Researcher: The target is a BolA family transcriptional regulator from Gammaproteobacteria.

Target sequence: MTDNEIIELIQAELPDARVRPDGEGCNFRIAVTSDAFVGKSLLQQHQILNRILKPALESGELHAVTYDTRTPDS

Starting minibinder: SRRARRALEEMRRILQRGVDEVLRRGHSPKTVRTVRRERREFIAWFASERMLRRHPGIVVDSFRRLVPRIAARAVAAERAERAAASQ

A model of the two together, with the target as the first chain:
């Protein structure tokens, strides 16, 4: 999966998101900043992204993903 | 599986060490409860995911990186509450 494909998937659900994929092949660390994370625990923020990326994780296009989630003012 | 069980055990050890550090630094009981709860919830979530079975080492590493972030957020919330209460 390419960086742009990851960015497009996330921004389709979170239009304000600033997304920085960092990885090779199917293993990525994905940094995401979005207003959608305001007032949410880190786990809730991770669950939002994991839900968005679930089709790619189930298809095997993404194999191992870790998230670095931030609010806009953090 | 045996690898997944070992990863869960390691994450529980990481959790306990992180809780002990928050206690040692003298943070409020609410902060300690928040840190413990959020870290346990992460472990439970990781245990429910296929990624733990496929890539236990990546899961443990991800959890190890999250532990200080959970603590930092809980401590920041404690500080903000104290500042608001003094106004």
């Amino acid at each position: 999966m390419t960086d742009n494909e990851i960015i497009e998937l996330i921004q389709a659900e979170l239009p304000d998101a600033r997304v920085r994929p960092d990885g090779e092949g199917c293993n990525f660390r994905i940094a995401v900043t979005s207003d959608a994370f305001v007032g949410k625990s880190l786990l809730q923020q991770h669950q939002i992204l994991n839900r968005i990326l679930k089709p790619a994780l189930e298809s095997g296009e993404l194999h191992a993903v870790t998230y670095d989630t931030r609010t806009p003012d953090s | 599986s045996r690898r997944a069980r070992r990863a869960l055990e390691e994450m529980r050890r990481i959790l306990q060490r992180g809780v002990d550090e928050v206690l040692r630094r003298g943070h409020s009981p609410k902060t300690v409860r928040t840190v413990r709860r959020e870290r346990r919830e992460f472990i439970a979530w990781f245990a429910s995911e296929r990624m733990l079975r496929r890539h236990p080492g990546i899961v443990v590493d991800s959890f190890r990186r999250l532990v200080p972030r959970i603590a930092a957020r809980a401590v920041a919330a404690e500080r903000a509450e104290r500042a608001a209460a003094s106004q």

Modeller: All the structures and binding effects we discuss are predicted by computation, not measured.

Researcher: What happens when the binder takes E49L and L66I together?

Modeller: Computed binding goes down. In the starting design, our baseline, binder Glu49 only grazes target Asn50, and binder Leu66 only grazes target His46. The mutant has no reliably predicted position on the target, so there are no new contacts to compare, and this pair alone cannot show which swap is responsible.

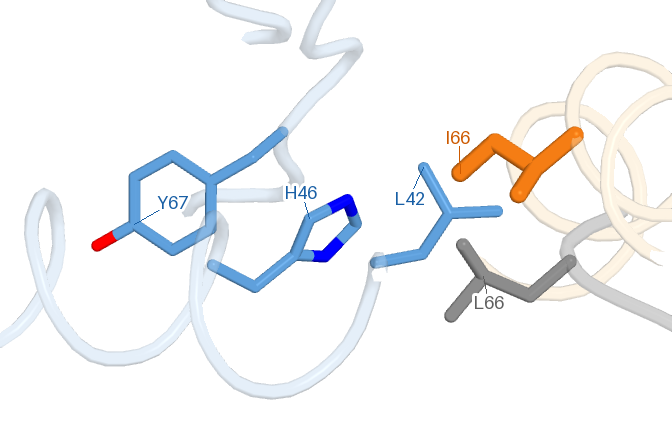
L66I beside target Leu42, His46 and Tyr67, with the old side chain in gray, the new one in orange and target residues in blue. Dashes in these pictures mark polar contacts in a single prediction; the text goes by what most predictions agree on, which may be fewer bonds.

Researcher: What about R73F?

Modeller: Predicted affinity is much lower. Arg73, on the binder's fourth helix, hydrogen-bonds to the backbone of target Lys40 and rests against target Leu42. With phenylalanine, the docking becomes uncertain. An aromatic ring could lie against a leucine but cannot donate that hydrogen bond, which suggests that the arginine's polar tip matters.

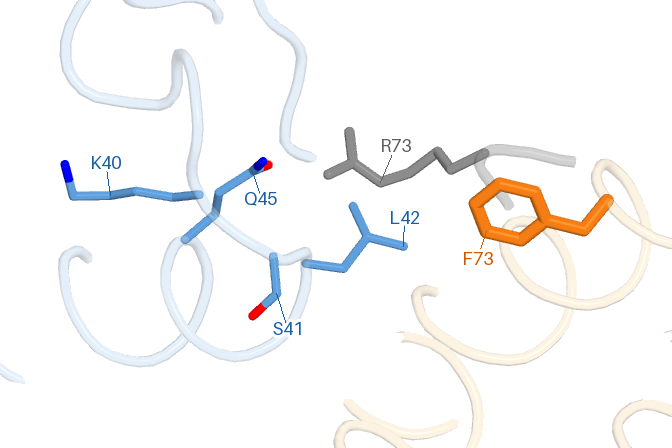
R73F overlaid on the baseline pose, with target Lys40, Ser41, Leu42 and Gln45.

Researcher: How does W45N fare?

Modeller: Computed binding drops sharply. Trp45, on the binder's second helix, spreads across target Leu43, His46, Gln47 and Asn50, and the mutant finds no convincing placement. Asparagine is far smaller and more polar, so it probably cannot cover this stretch of target helix as the broad indole ring does.

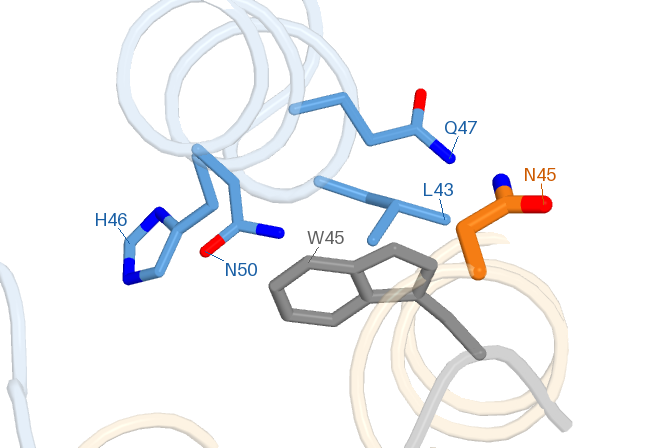
W45N overlaid on the baseline pose, with target Leu43, His46, Gln47 and Asn50.

Researcher: And L66K, in the fourth helix?

Modeller: Predicted affinity falls a long way. Binder Leu66 makes only light contact with target His46, yet with lysine there the complex cannot be modelled with confidence. One likely reason is that a charged group is costly so close to the nonpolar packing around target Leu42.

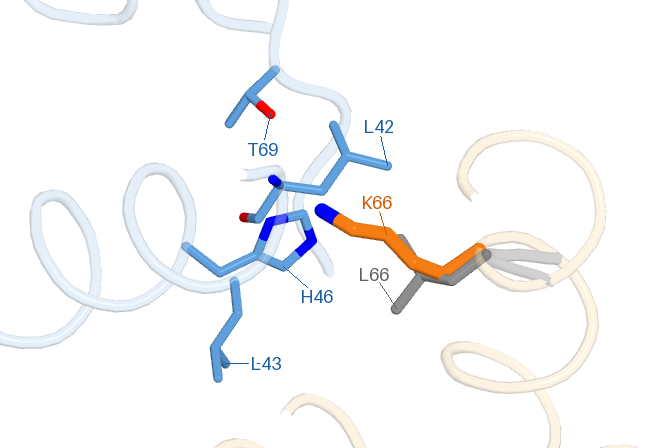
L66K overlaid on the baseline pose, with target Leu42, Leu43, His46 and Thr69.

Researcher: What does E38T do?

Modeller: It sends computed binding far down. Glu38, on the binder's second helix, just brushes target Ser41 and Leu42, and the mutant has no dependable pose. Such faint contacts do not explain so large a loss. Threonine branches close to the backbone and suits helices less well than glutamate, so the binder's own shape may be involved.

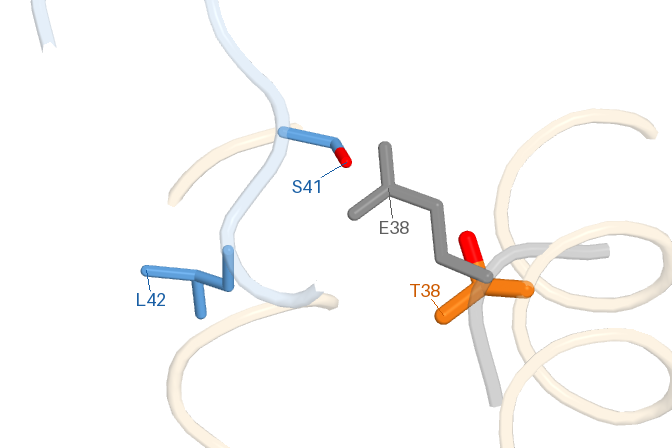
E38T overlaid on the baseline pose, with target Ser41 and Leu42.

Researcher: Suppose L23A is combined with L66I.

Modeller: Predicted affinity is far below the baseline's. Leu23, on the binder's first helix, has no consistent contact with the target, while binder Leu66 skims target His46. How the double mutant would sit is unresolved. The contacts offer no explanation, and neither swap can be singled out.

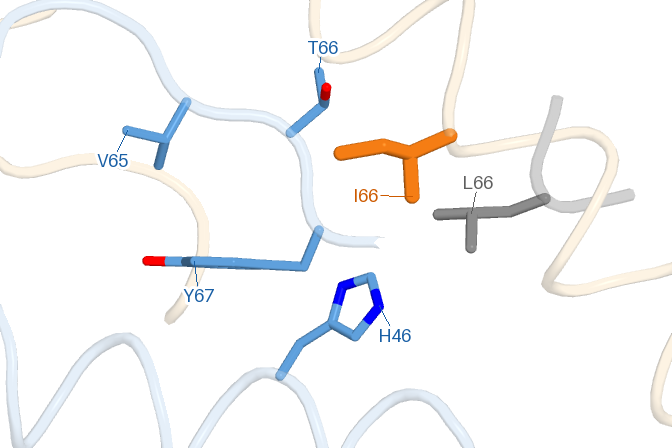
L66I with target His46, Val65, Thr66 and Tyr67.

Researcher: What is the effect of R65K?

Modeller: Computed binding goes down. Arg65, on the binder's fourth helix, lies against target Arg29 even though both are positive. Lysine keeps the charge but yields no trustworthy arrangement of the chains. The flat ends of two arginines can stack, so lysine may retain the repulsion while giving up the packing.

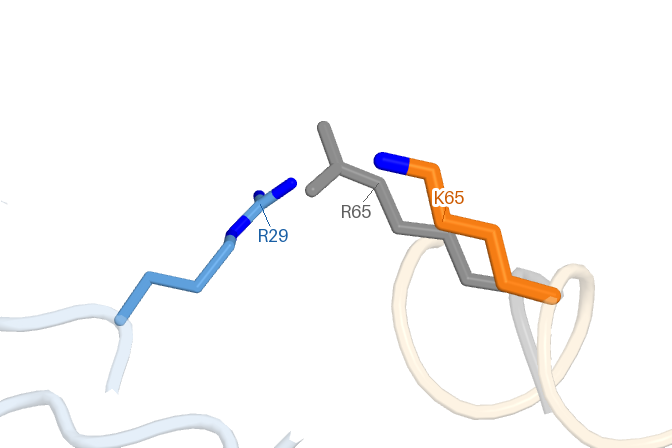
R65K with target Arg29.

Researcher: How about E38K with R69K?

Modeller: Predicted affinity is much lower. Binder Glu38 sits at the fringe of target Ser41 and Leu42. Arg69, on the binder's fourth helix, does more: it packs against target Leu42, forms a salt bridge with Asp68 and hydrogen-bonds to the backbone of Thr69, despite the nearby positive charge of target Arg70. The mutant's placement is uncertain. Lysine may not reproduce that network, but the charge reversal at binder position 38 could also be responsible.

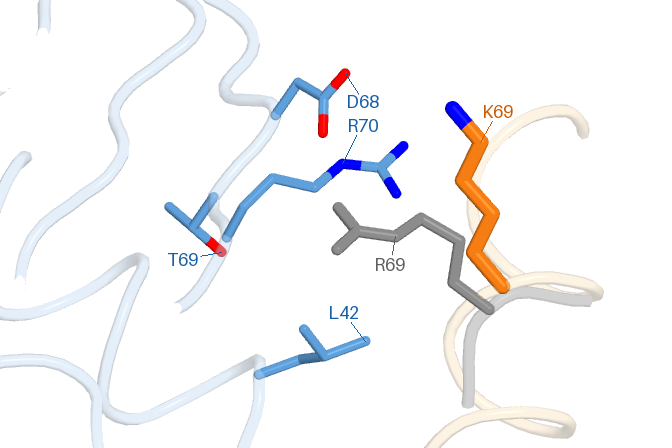
R69K overlaid on the baseline pose, with target Leu42, Asp68, Thr69 and Arg70.

Researcher: What does E9R do?

Modeller: Computed binding goes up greatly, and this mutant becomes the baseline. Position 9, on the binder's first helix, has no persistent target contact as either glutamate or arginine, so direct contacts do not account for the gain. The swap might alter interactions within the binder, or its long-range attraction to a target that is negative overall, but both ideas are conjecture.

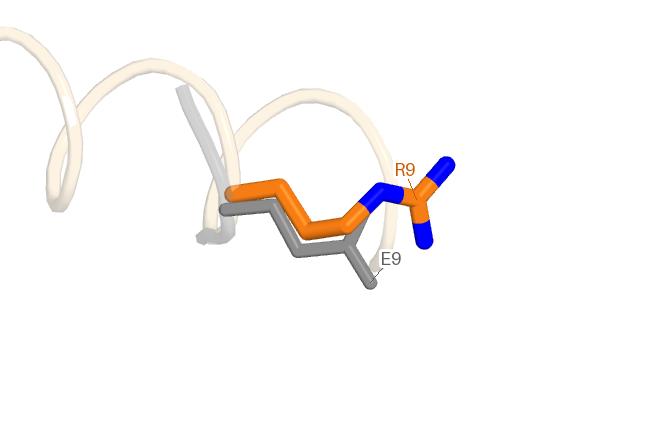
E9R, with no target residue close enough to be drawn.

Researcher: With Arg9 in place, what comes of H55M and L66M?

Modeller: Predicted affinity drops steeply. His55, in a binder loop, rests on target Ala64, whereas Met55 only grazes target Asn27. Binder Met66 packs against target Leu42, His46 and Asp68, where leucine merely brushes the first two.

The binder also shifts. Its Glu41 meets target Leu43, its Met51 meets target Asn27, and its Ser62 hydrogen-bonds to target Arg29. Meanwhile, binder Glu49 loses the hydrogen bond it makes to target Asn50 in this baseline, and binder Arg73 leaves target Leu42. The added contacts apparently fail to make up for the rearrangement, which cannot be assigned to either swap alone.

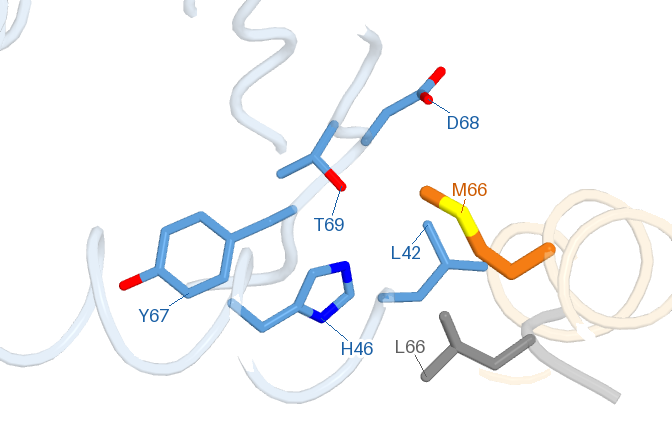
L66M with target Leu42, His46, Tyr67, Asp68 and Thr69.

Researcher: And E49L by itself?

Modeller: Computed binding goes down heavily. Glu49, in a binder loop, hydrogen-bonds to target Asn50, and the leucine mutant has no well-defined docking. A leucine side chain cannot accept a hydrogen bond from an amide, so losing that polar pairing is a plausible cause.

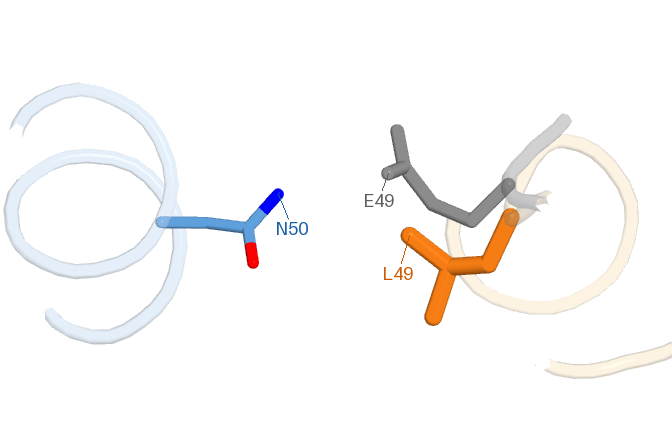
E49L overlaid on the baseline pose, with target Asn50.

Researcher: What happens with D20R and L66I together?

Modeller: Predicted affinity is higher, and both swaps join E9R in the baseline. Position 20, on the binder's first helix, makes no sustained target contact before or after. Binder Ile66 touches target Leu42 and His46 as lightly as leucine does. Elsewhere, binder Arg69 gains packing against target Arg70, which may contribute. Like E9R, D20R turns an acidic residue into arginine, but its effect cannot be separated from that of L66I.

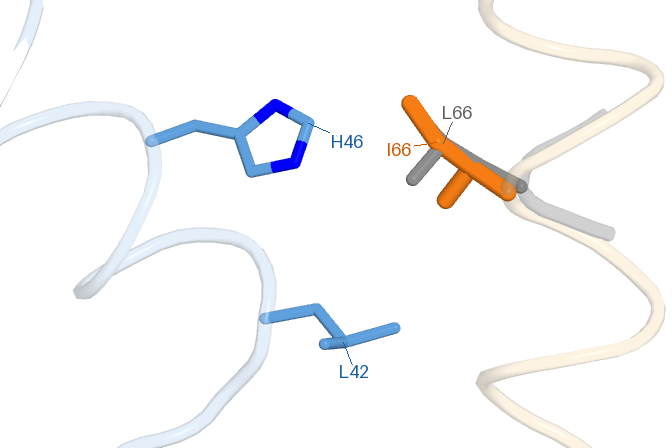
L66I with target Leu42 and His46.

Researcher: How does L23A fare alone on this baseline?

Modeller: Computed binding is essentially unchanged, so the baseline keeps Leu23. Neither leucine nor alanine at this binder position engages the target consistently. The larger side chain seems dispensable here, though that need not hold in the starting design.

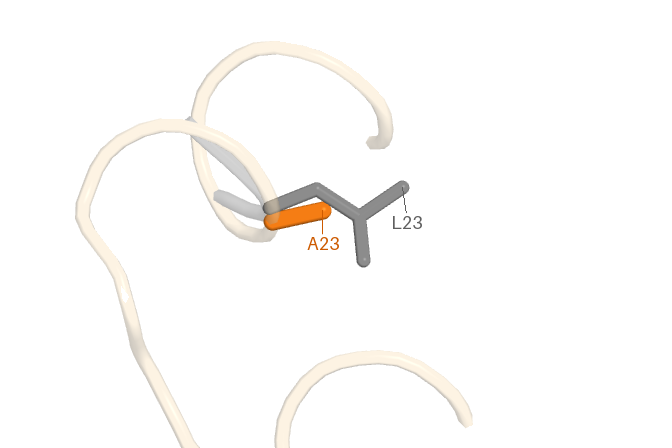
L23A, with no target residue near enough to be shown.

Researcher: What about F42I with R69I?

Modeller: Predicted affinity is far lower. Phe42, on the binder's second helix, nestles against target Leu42, Leu43 and His46. Binder Arg69 bonds to target Asp68 and the Thr69 backbone while leaning on target Leu42 and Arg70. No credible complex emerges for the mutant. Isoleucine offers neither an aromatic face nor a charged, hydrogen-bonding tip, so either swap or both could be costly.

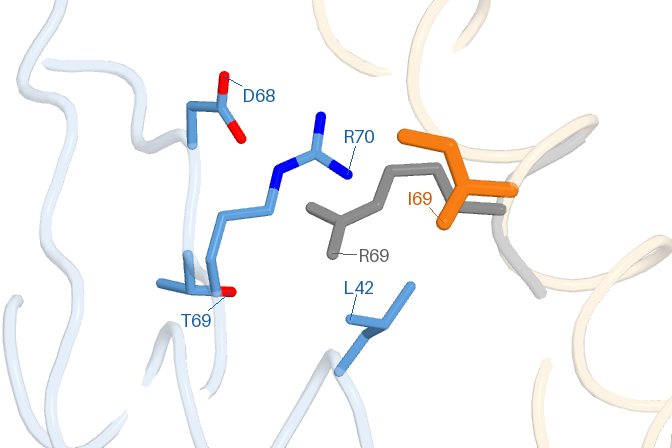
R69I overlaid on the baseline pose, with target Leu42, Asp68, Thr69 and Arg70.

Researcher: What does E49L do now that the binder carries Arg20 and Ile66?

Modeller: Computed binding again falls sharply. This time the mutant's contacts can be read: binder Leu49 has no stable target contact, and the hydrogen bond to target Asn50 is gone. Binder Glu41 gains packing against target Leu43, while binder Arg69 loses its packing against target Arg70. A large loss on two baselines strengthens the inference that Glu49's polar contact matters.

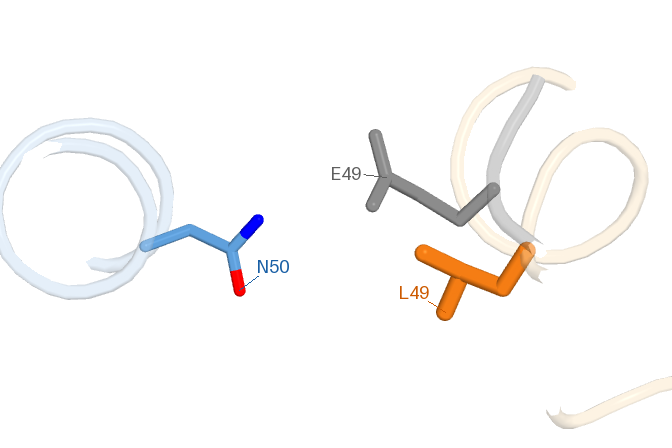
E49L with target Asn50.

Researcher: And F42Y?

Modeller: Predicted affinity is much lower. Binder Tyr42 still lies against target Leu43 and His46, and adds a hydrogen bond to His46, but it lacks phenylalanine's contact with target Leu42. Binder Phe46 picks up target Thr66, while binder Glu49 loses its bond to target Asn50 and binder Met51 comes away from target Val65. Making room for the hydroxyl seems to disturb more than the new bond repays.

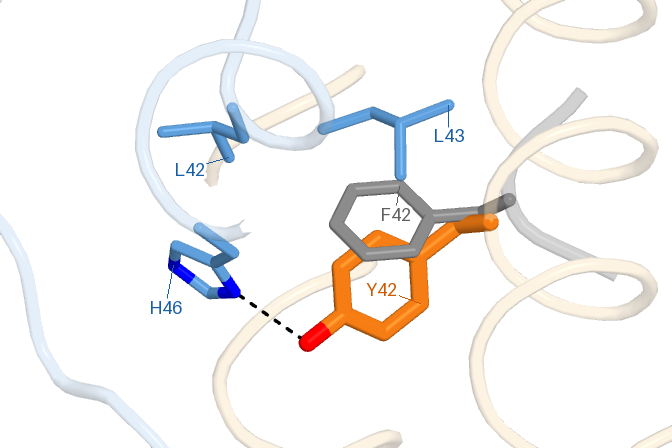
F42Y with target Leu42, Leu43 and His46.

Researcher: What if F42Y is paired with R73F?

Modeller: Computed binding goes far down. In the baseline, binder Phe42 and Arg73 both press on target Leu42, and Arg73 also bonds to the backbone of target Lys40. The mutant cannot be placed with any certainty. Each swap is unfavorable alone, R73F in the starting design, and nothing suggests that they compensate for each other.

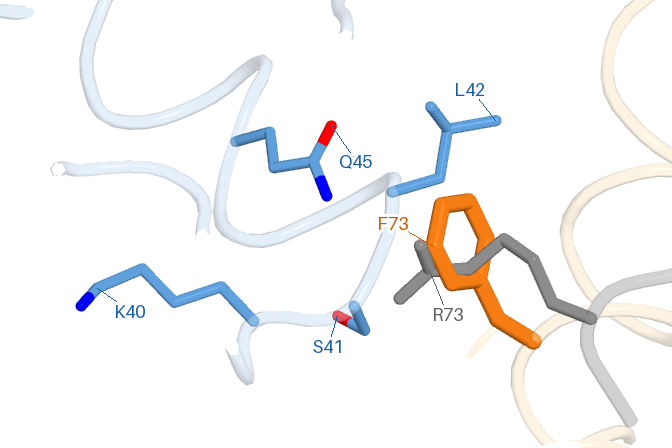
R73F with target Lys40, Ser41, Leu42 and Gln45.

Researcher: How does F42E compare with the baseline?

Modeller: Its predicted affinity is far lower. The binder loses the ring that covers target Leu42, Leu43 and His46, and no reliable pose remains. Glutamate would bring a charge up against two leucines, where it probably pays for shedding water and gets little packing in return.

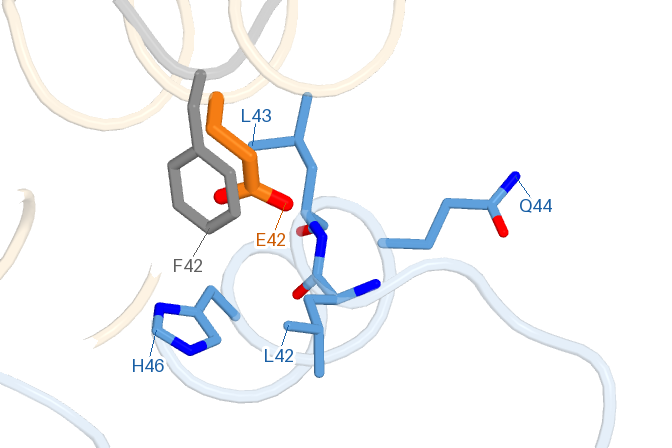
F42E overlaid on the baseline pose, with target Leu42, Leu43, Gln44 and His46.

Researcher: What is the effect of I66N?

Modeller: Computed binding drops a great deal. Binder Ile66 only skims target Leu42 and His46, yet asparagine leaves the docking in doubt. Taken with L66K, this suggests that the position needs a nonpolar side chain, perhaps to support the binder's own packing as much as to touch the target.

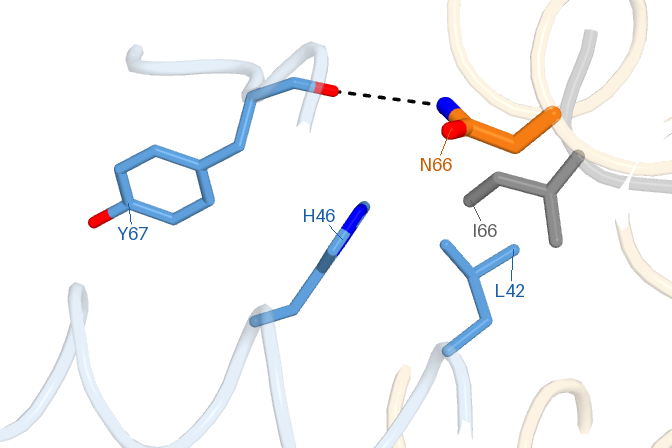
I66N with target Leu42, His46 and Tyr67.

Researcher: Which design ranks highest overall?

Modeller: The one carrying E9R, D20R and L66I. Its predicted affinity is far higher than the starting design's, and its interface is modelled with confidence.

Its sequence: SRRARRALREMRRILQRGVREVLRRGHSPKTVRTVRRERREFIAWFASERMLRRHPGIVVDSFRRIVPRIAARAVAAERAERAAASQ

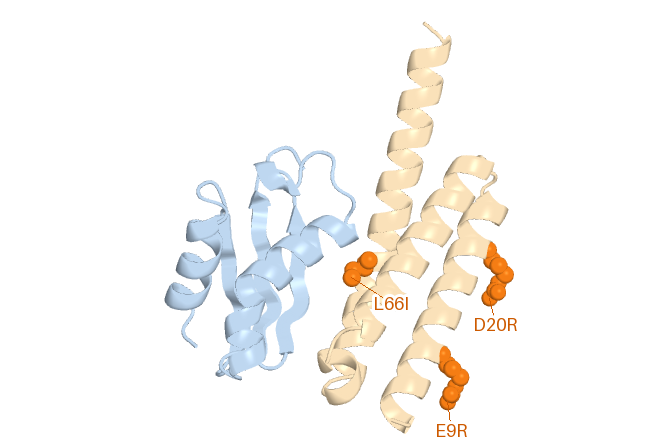
The whole final complex, with the target in pale blue, the binder in pale orange and the side chains changed by E9R, D20R and L66I as orange spheres.

Researcher: What does this target want from a binder?

Modeller: The predictions favor aromatic packing on the target helix that carries Leu42, Leu43 and His46, supplied by binder Phe42 and Trp45. Around that patch they favor specific polar partners: binder Glu49 for target Asn50, and binder Arg73 for the backbone of target Lys40. Binder Arg69 pairs with target Asp68 and the Thr69 backbone, although no single swap isolates its contribution. Binder Met51, His55 and Ser62 extend the interface along the target strand from Ala64 to Thr66, and their individual importance is also unsettled.

At binder position 65, arginine is preferred to lysine, and position 66 suits leucine or isoleucine. Away from the contact surface, the predictions favor arginine at binder position 9, and at position 20 when it comes with Ile66.

They argue against tyrosine or glutamate at binder position 42, a small polar residue in place of Trp45, lysine or asparagine at 66, threonine at 38, and nonpolar replacements for Glu49 or Arg73. They also caution against judging a swap by the contacts it adds, since computed binding can fall steeply when new contacts come at the expense of existing ones.